The target is YajC, a preprotein translocase subunit from Bacillaceae, and the sequence here may cover just one domain of it. The site is mostly beta strand with some adjoining loops, a surface where hydrophobic side chains mix with histidines and charged residues.

Target sequence: MAVVHYFEGRLLVLSRLMDEIPTAGQDIKIKGRKGKVAGVSEKGENIFHVQVTFEPVVKRQALLSDNKKKRR

The binder is a 121-residue nanobody, starting from: QVQLQESGGGLVQPGGSLRLSCAASGFTSDNSSMSWVRQAPGEGREWVSVIDSDGIEKYYVDSVKGRFTIARDNVKNTLYLLMDSLKSDDTAVYYCAKLVVKRDGEYAIYWGQGTQVTVSS

A model of the two together, with the target as the first chain:
Amino acid sequence: MAVVHYFEGRLLVLSRLMDEIPTAGQDIKIKGRKGKVAGVSEKGENIFHVQVTFEPVVKRQALLSDNKKKRR
Amino acid sequence: QVQLQESGGGLVQPGGSLRLSCAASGFTSDNSSMSWVRQAPGEGREWVSVIDSDGIEKYYVDSVKGRFTIARDNVKNTLYLLMDSLKSDDTAVYYCAKLVVKRDGEYAIYWGQGTQVTVSS
């Protein structure tokens, strides 16, 4: 059991307890936001900091519903 | 300046209850998480519970789920651990910990001095 602190850049977005430590490239969802683990660092005994890259919810929907001809 | 001070430990019989407090002083308004960590004699530290800055996201190690409740009072700057149905395996020194993330992206972890909890028949 370890404490994991999740960061978006320099912003703390969540702190929690976990049995398994996230790995780089893993898909995650934090407080309704989807993203990927960008990196994992051990900062002490059973203390991990995890960098996350989130997808914007609005921008992701716009990209998925892509209107390819608008940009002409 | 900054200080974390635990209190509320003591000797209690199995099945008993205790409320631990951790008073935080000298901290400015910040984005922080707080935790309880315990250490039994001759053993490593075990993370018991974590609570986020607004008190909504709460996490517990499996061995204490349903028995322990973490809470924070941001007006009094105090963290609590309500311990019910105590067992001998809960005997440990309990430490308060606070992770503070500063504006420039630096972080610091602050620790209290600990409070002894002894569960003995």

Numbering runs sequentially along each chain, with no antibody scheme. Nothing has been tested at the bench, so every structure and outcome is computed. Each candidate edits the best nanobody so far, which I call the baseline, and only improvements carry forward.

After Tyr107Lys, the binder is predicted to show a large loss in affinity relative to the baseline. This CDR3 tyrosine rests against target Lys43 and His49. The variant has no reliable pose, but trading a ring for a positive charge beside a target lysine plausibly costs packing and adds repulsion.

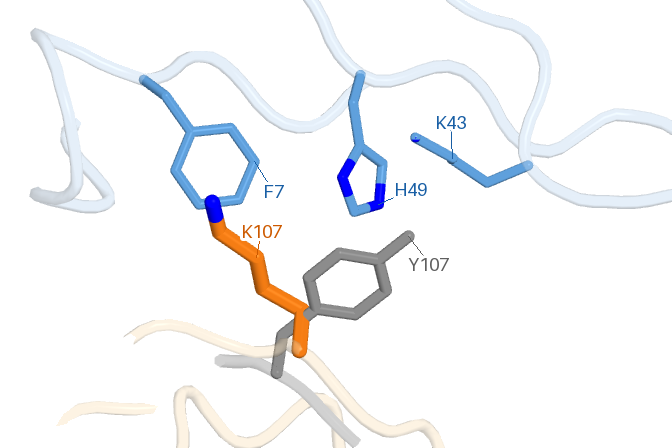
Tyr107Lys, with the old side chain in gray, the new one in orange, and target Phe7, Lys43 and His49 in blue. These views use one predicted model apiece and draw its polar contacts as dashes; a bond that most other predictions lack is treated as absent in the text.

Benchmarked against the baseline, the candidate with Val50Ser and Glu57Met ranks lower for predicted binding. In CDR2, Val50 lies against target Ser15 and Leu17, and Glu57 against target Leu14. The new contacts are uncertain. A small polar serine may cover that patch poorly, though the two edits can't be separated.

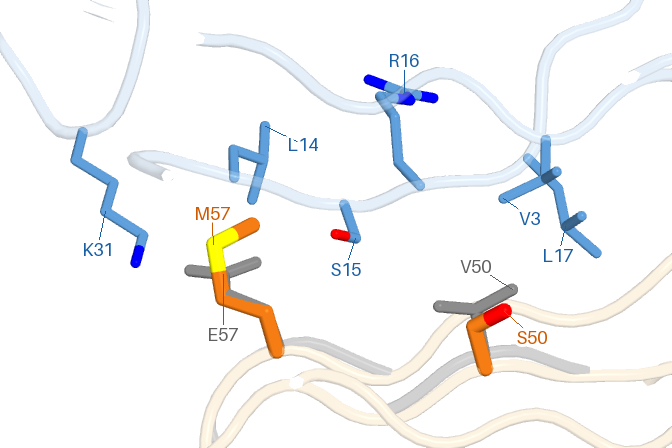
Val50Ser and Glu57Met near target Leu14, Ser15, Arg16 and Leu17.

So here's the deal with Ile109Tyr: it is predicted to bind better, and it becomes the baseline. The CDR3 isoleucine only grazes target Ile47, whereas tyrosine sits against both Ile47 and target His5 and hydrogen-bonds to the histidine. A longer side chain with a flat ring and a polar tip seems well matched to this partly greasy, partly polar spot.

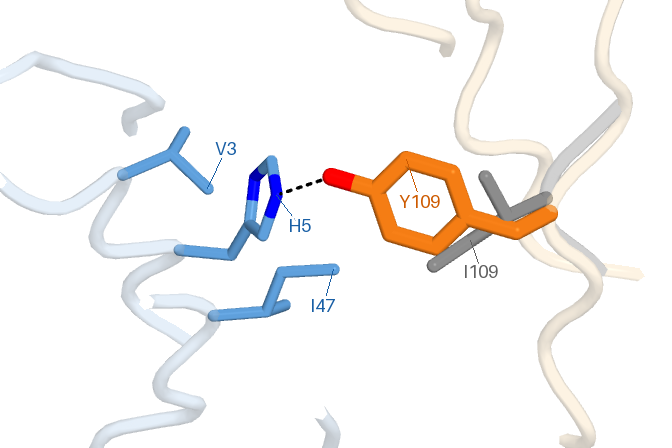
Ile109Tyr with target Val3, His5 and Ile47.

With Leu99Asn and Asp104Trp, both in CDR3, the modelled complex is much less tight than the baseline's. Leu99 contacts target His5 and Leu12. Asparagine stays on His5 and even hydrogen-bonds to it, but gives up Leu12. Binder position 104 just brushes target Arg10 either way. I suspect the new hydrogen bond can't repay the lost hydrophobic contact, although the tryptophan may contribute.

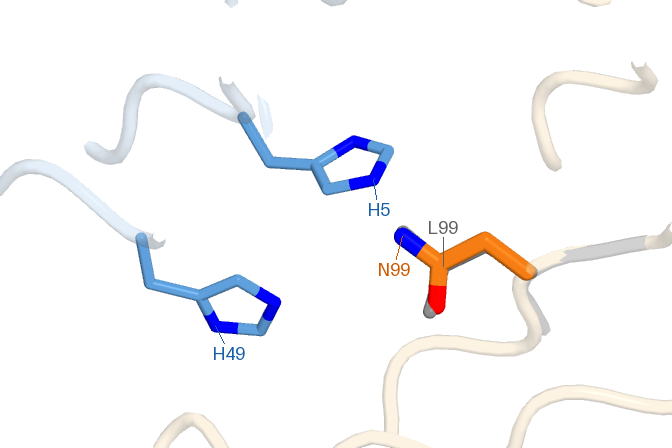
Leu99Asn beside target His5 and His49.

For Tyr109Asp, predicted affinity falls steeply. The edit removes the ring that lies on target His5 and Ile47, along with the hydrogen bond to His5. The variant can't be placed with confidence, but aspartate is probably too short to span that gap, and its charge would be costly to bury beside an isoleucine.

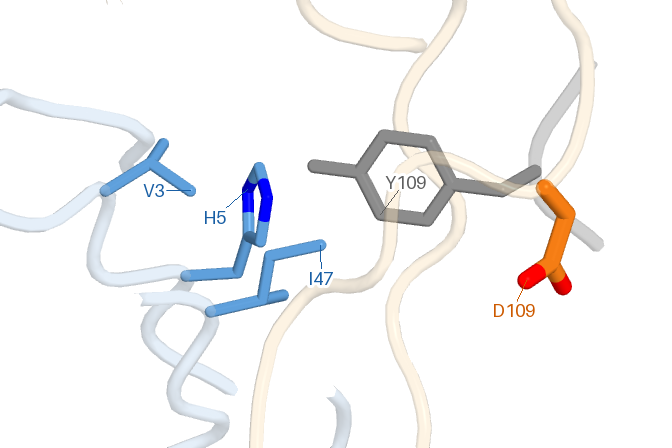
Tyr109Asp alongside target Val3, His5 and Ile47.

When Asp52Thr and Tyr109Asn are modelled together, the complex is strongly destabilized. Asp52 in CDR2 touches target Leu14 and forms a salt bridge with target Lys31, while binder Tyr109 holds target His5 and Ile47. No dependable pose emerges. Threonine lacks the charge and asparagine lacks the ring, so either could be responsible.

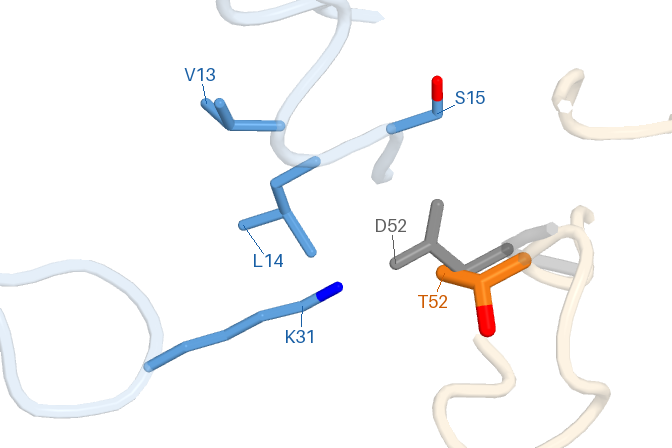
Asp52Thr with target Val13, Leu14, Ser15 and Lys31.

After Val50Phe and Glu57Tyr, expect a large loss in affinity. Two aromatics replace the residues that meet target Leu14, Ser15 and Leu17, and where they would settle is unclear. Crowding against the strand is a reasonable guess. Together with the serine and methionine pair, this hints that binder position 50 prefers a compact hydrophobe, though position 57 changes both times.

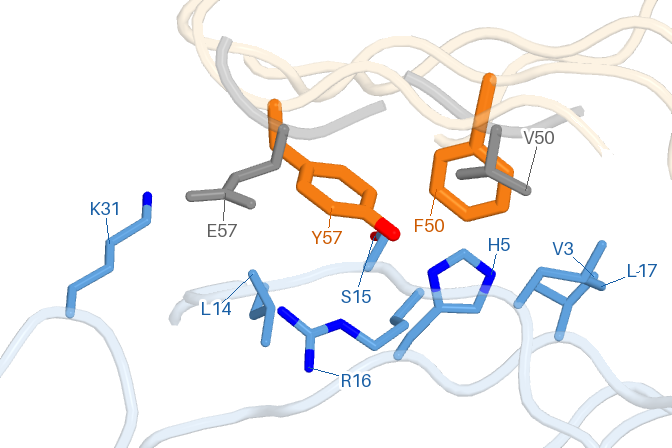
Val50Phe and Glu57Tyr near target Leu14, Ser15, Leu17 and Lys31.

Against the baseline, Tyr109Trp ranks far lower for predicted binding. Tryptophan still leans on target His5, but loses tyrosine's hydrogen bond and its contact with target Ile47. Elsewhere, binder Asp52 comes off target Leu14. The larger ring system may fit badly enough to shift the interface, so being aromatic apparently isn't sufficient.

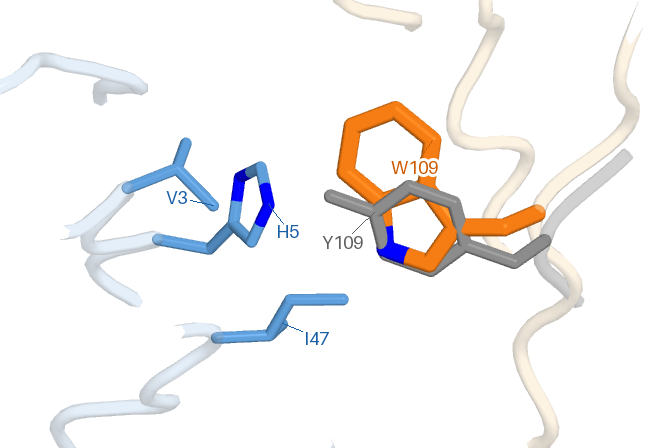
Tyr109Trp beside target Val3, His5 and Ile47.

The story with Leu99Asp and Gly105Arg is much worse predicted binding. In the baseline, Leu99 nestles against target His5 and Leu12, and Gly105, also in CDR3, hardly reaches target Arg10. Without a trustworthy pose I can only infer causes: one edit puts a charge into a hydrophobic contact, and the other swaps a flexible glycine for a positive side chain near the target's arginine.

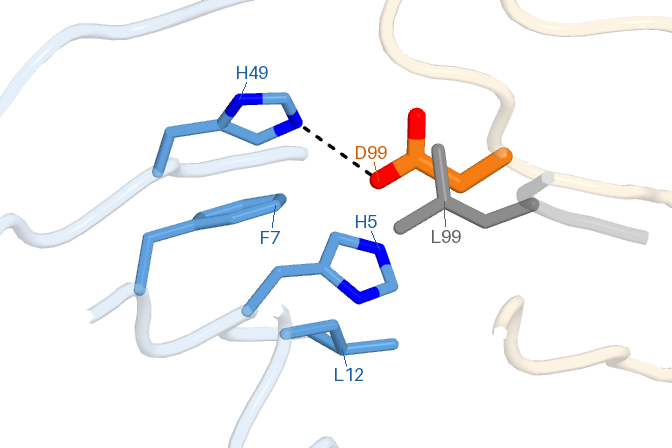
Leu99Asp among target His5, Phe7, Leu12 and His49.

The Ser33His complex is computed to be less tight than the baseline's. This CDR1 serine hydrogen-bonds to target Ser15. Histidine instead presses against target Leu12 and Ser15, while binder Asn31 loses its hydrogen bond to the Leu12 backbone and binder Asp52 loses touch with target Leu14. The extra bulk seems to make contacts at its neighbors' expense.

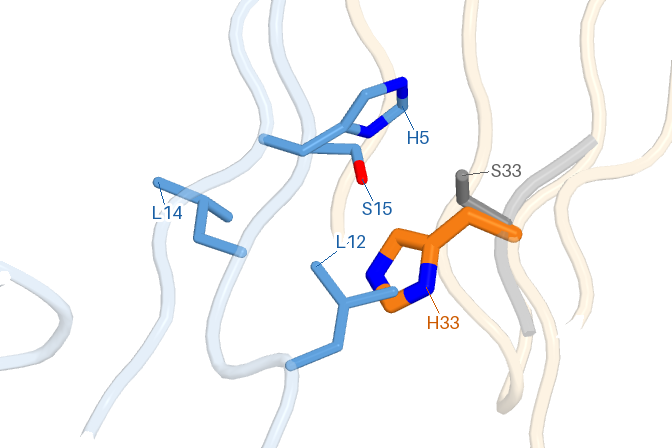
Ser33His with target His5, Leu12, Leu14 and Ser15.

For Tyr109Phe, modelled affinity drops below the baseline. This is a clean comparison, because only the hydroxyl goes. Phenylalanine keeps target Ile47 but loses both the hydrogen bond and the packing with target His5. That suggests the hydroxyl helps seat the ring, while the ring alone retains some value, since the penalty is milder than with aspartate or tryptophan.

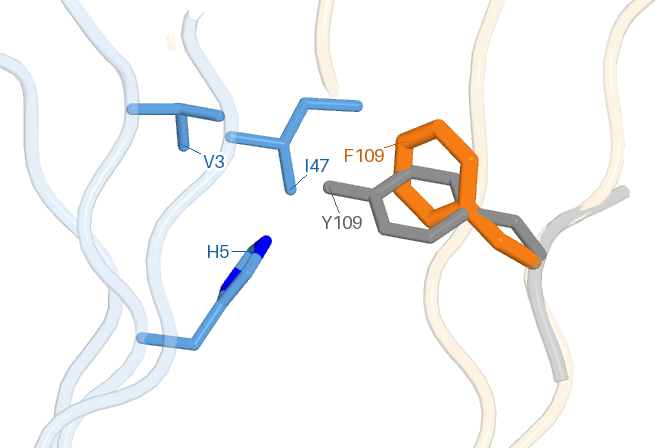
Tyr109Phe near target Val3, His5 and Ile47.

Modelling Asp52Lys gives a greatly destabilized complex. Aspartate sits by target Leu14 and pairs with target Lys31, so the edit reverses the charge on one half of a salt bridge. The new arrangement is unresolved, but repulsion between the two lysines is the natural reading, and here no second edit muddies it.

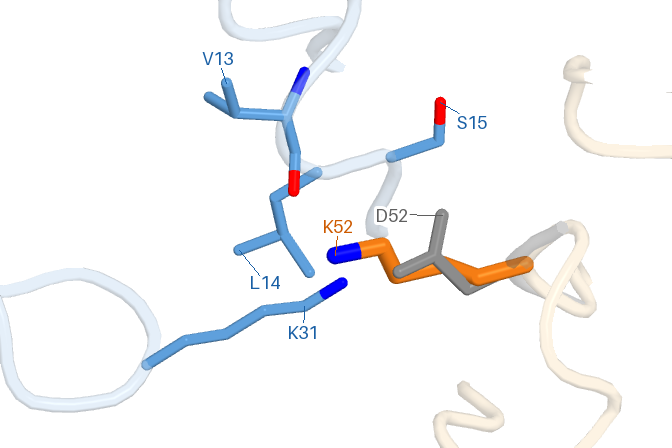
Asp52Lys alongside target Val13, Leu14, Ser15 and Lys31.

After Asn31Glu, the binder shows rough parity with the baseline in predicted affinity. Asn31 in CDR1 touches target Leu12 and hydrogen-bonds to its backbone, whereas glutamate finds no lasting partner. Meanwhile, binder Asp104 gains a backbone hydrogen bond to target Arg10. That may compensate, or the asparagine's contacts may be worth little. The edit isn't kept.

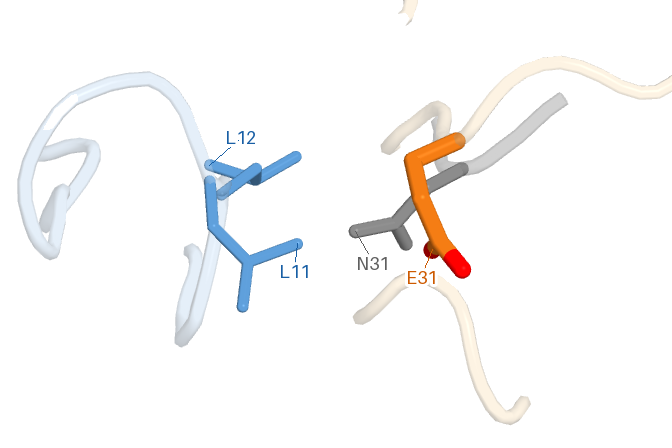
Asn31Glu with target Leu11 and Leu12.

Set beside the baseline, Asn31Ile ranks about equally for computed binding. Isoleucine maintains contact with target Leu12, but its side chain can't hydrogen-bond to the backbone. Two very different replacements now shed that bond at no clear cost, which suggests a tolerant position. The baseline keeps its asparagine.

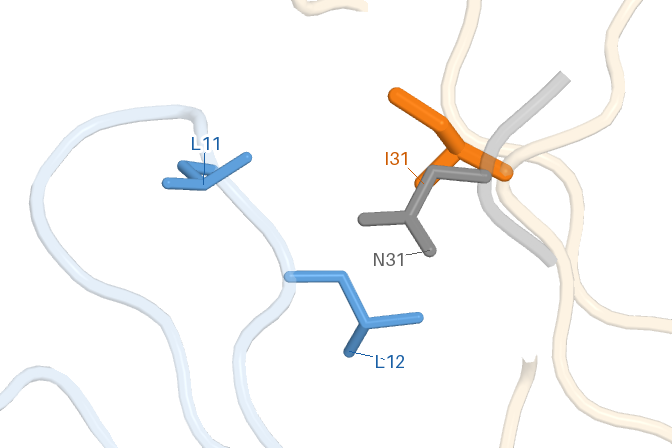
Asn31Ile beside target Leu11 and Leu12.

Here's how Asp104Pro with Tyr109Ile fares: it is predicted to bind worse. The binder adopts a different pose. Proline lies on target Phe7, where aspartate only skimmed target Arg10, and isoleucine trades tyrosine's hold on target His5 and Ile47 for glancing contact with target Val3 and Leu17. Undoing the tyrosine probably matters, though proline may also reshape the loop.

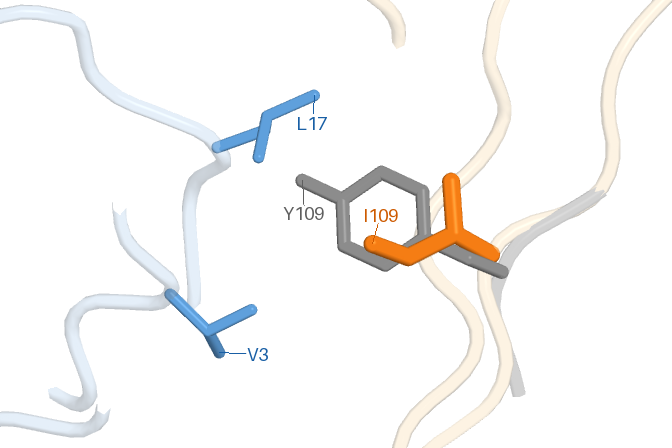
Tyr109Ile with target Val3 and Leu17.

The Asp104Tyr complex is predicted to be about as tight as the baseline's. Both side chains make only marginal contact with target Arg10. Exchanging an acid for a large neutral ring changes so little that the aspartate is unlikely to be supplying an important charge pair. This edit is left behind.

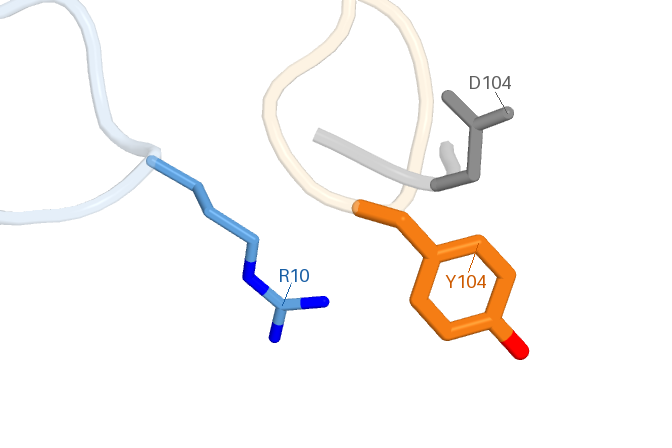
Asp104Tyr next to target Arg10.

For Leu99Phe with Asp104Ser, predicted affinity rises, and both edits join Tyr109 in the baseline. Phenylalanine keeps leucine's contacts with target His5 and Leu12 and extends to target Phe7 and His49. At binder position 104, a faint touch on target Arg10 becomes a backbone hydrogen bond. The broader ring plausibly fills this aromatic-rich patch better, but neither edit appears alone, so the credit belongs to the pair.

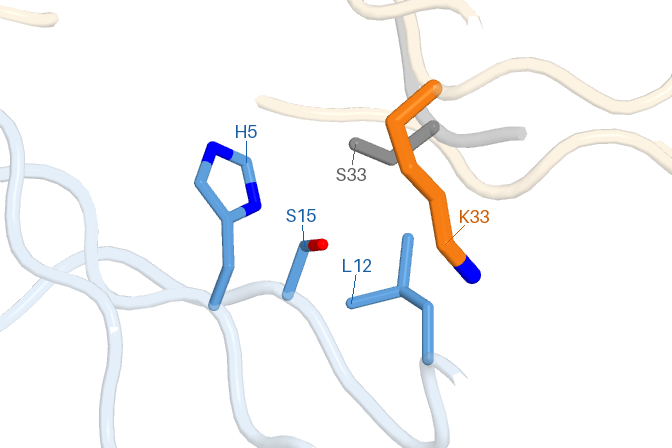
Ser33Lys with target His5, Leu12 and Ser15.

That Ser33Lys candidate comes before the Leu99Phe and Asp104Ser pair in the series, so its baseline carries Ile109Tyr alone, and its modelled complex is strongly destabilized. The serine's hydrogen bond to target Ser15 gives way to a long, charged side chain with no credible placement. As with histidine, the likely trouble is lack of room.

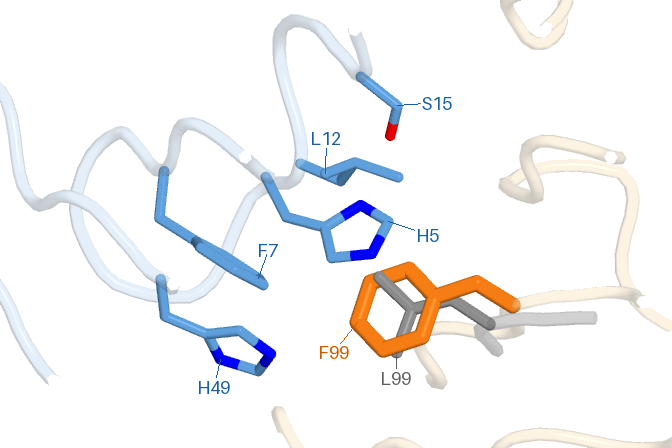
Leu99Phe among target His5, Phe7, Leu12, Ser15 and His49.

After Asn31Leu and Asp52Leu, the binder is predicted to lose a great deal of affinity relative to the baseline with Phe99 and Ser104. There, Asn31 only skirts target Leu11 and Leu12, and its replacement settles on Leu11. Binder Leu52 contacts target Leu14 and Ser15, and binder Tyr59 also picks up Ser15, but the salt bridge to target Lys31 is gone. Given the earlier tolerance at binder position 31, the missing charge pair is the likelier cause.

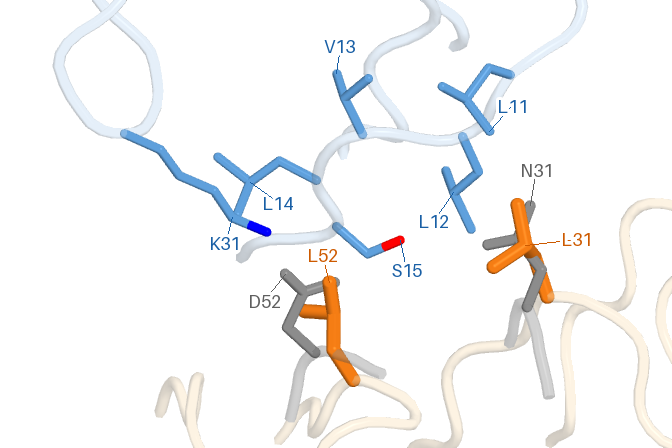
Asn31Leu and Asp52Leu with target Leu11, Leu12, Leu14, Ser15 and Lys31.

The best design overall carries Leu99Phe, Asp104Ser and Ile109Tyr. It ranks far above the start for predicted binding, with moderate confidence in its modelled interface.

Final sequence: QVQLQESGGGLVQPGGSLRLSCAASGFTSDNSSMSWVRQAPGEGREWVSVIDSDGIEKYYVDSVKGRFTIARDNVKNTLYLLMDSLKSDDTAVYYCAKFVVKRSGEYAYYWGQGTQVTVSS

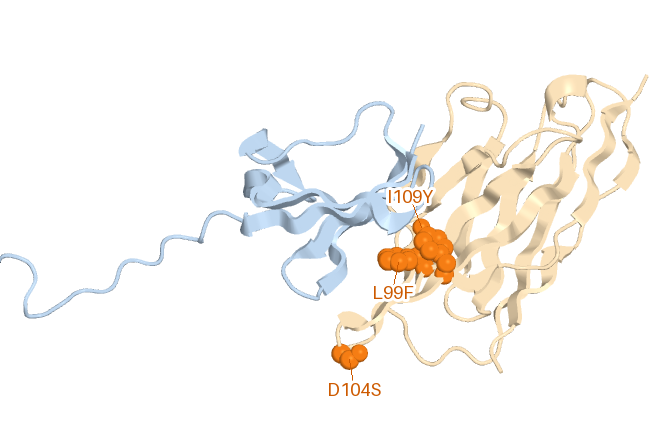
The final complex, with the target in pale blue, the binder in pale orange, and side chains that differ from the start as orange spheres.

For this target, the predictions favor a CDR3 with well-fitted aromatics: tyrosine at 109 to cover target Ile47 and hydrogen-bond to His5, tyrosine at 107 against target His49, and a hydrophobe at 99. The best version has Phe99 among target His5, Phe7, Leu12 and His49, accompanied by binder Ser104. In the other loops, they favor a small hydrogen-bonding serine at 33 facing target Ser15, aspartate at 52 facing target Lys31, and the existing Val50 and Glu57 pair. Binder Asp54 also pairs with that lysine in the final model, and binder Trp47 and Tyr59 cover target Leu17, though no candidate tests these three.

Binder positions 31 and 104 look the most forgiving. The changes to avoid, going by the models, are lysine at 33, 52 or 107, extra bulk at 33, and tryptophan or a short side chain at 109. Small polar residues at 99 and neutral ones at 52 also look unfavorable, though that evidence comes only from paired edits.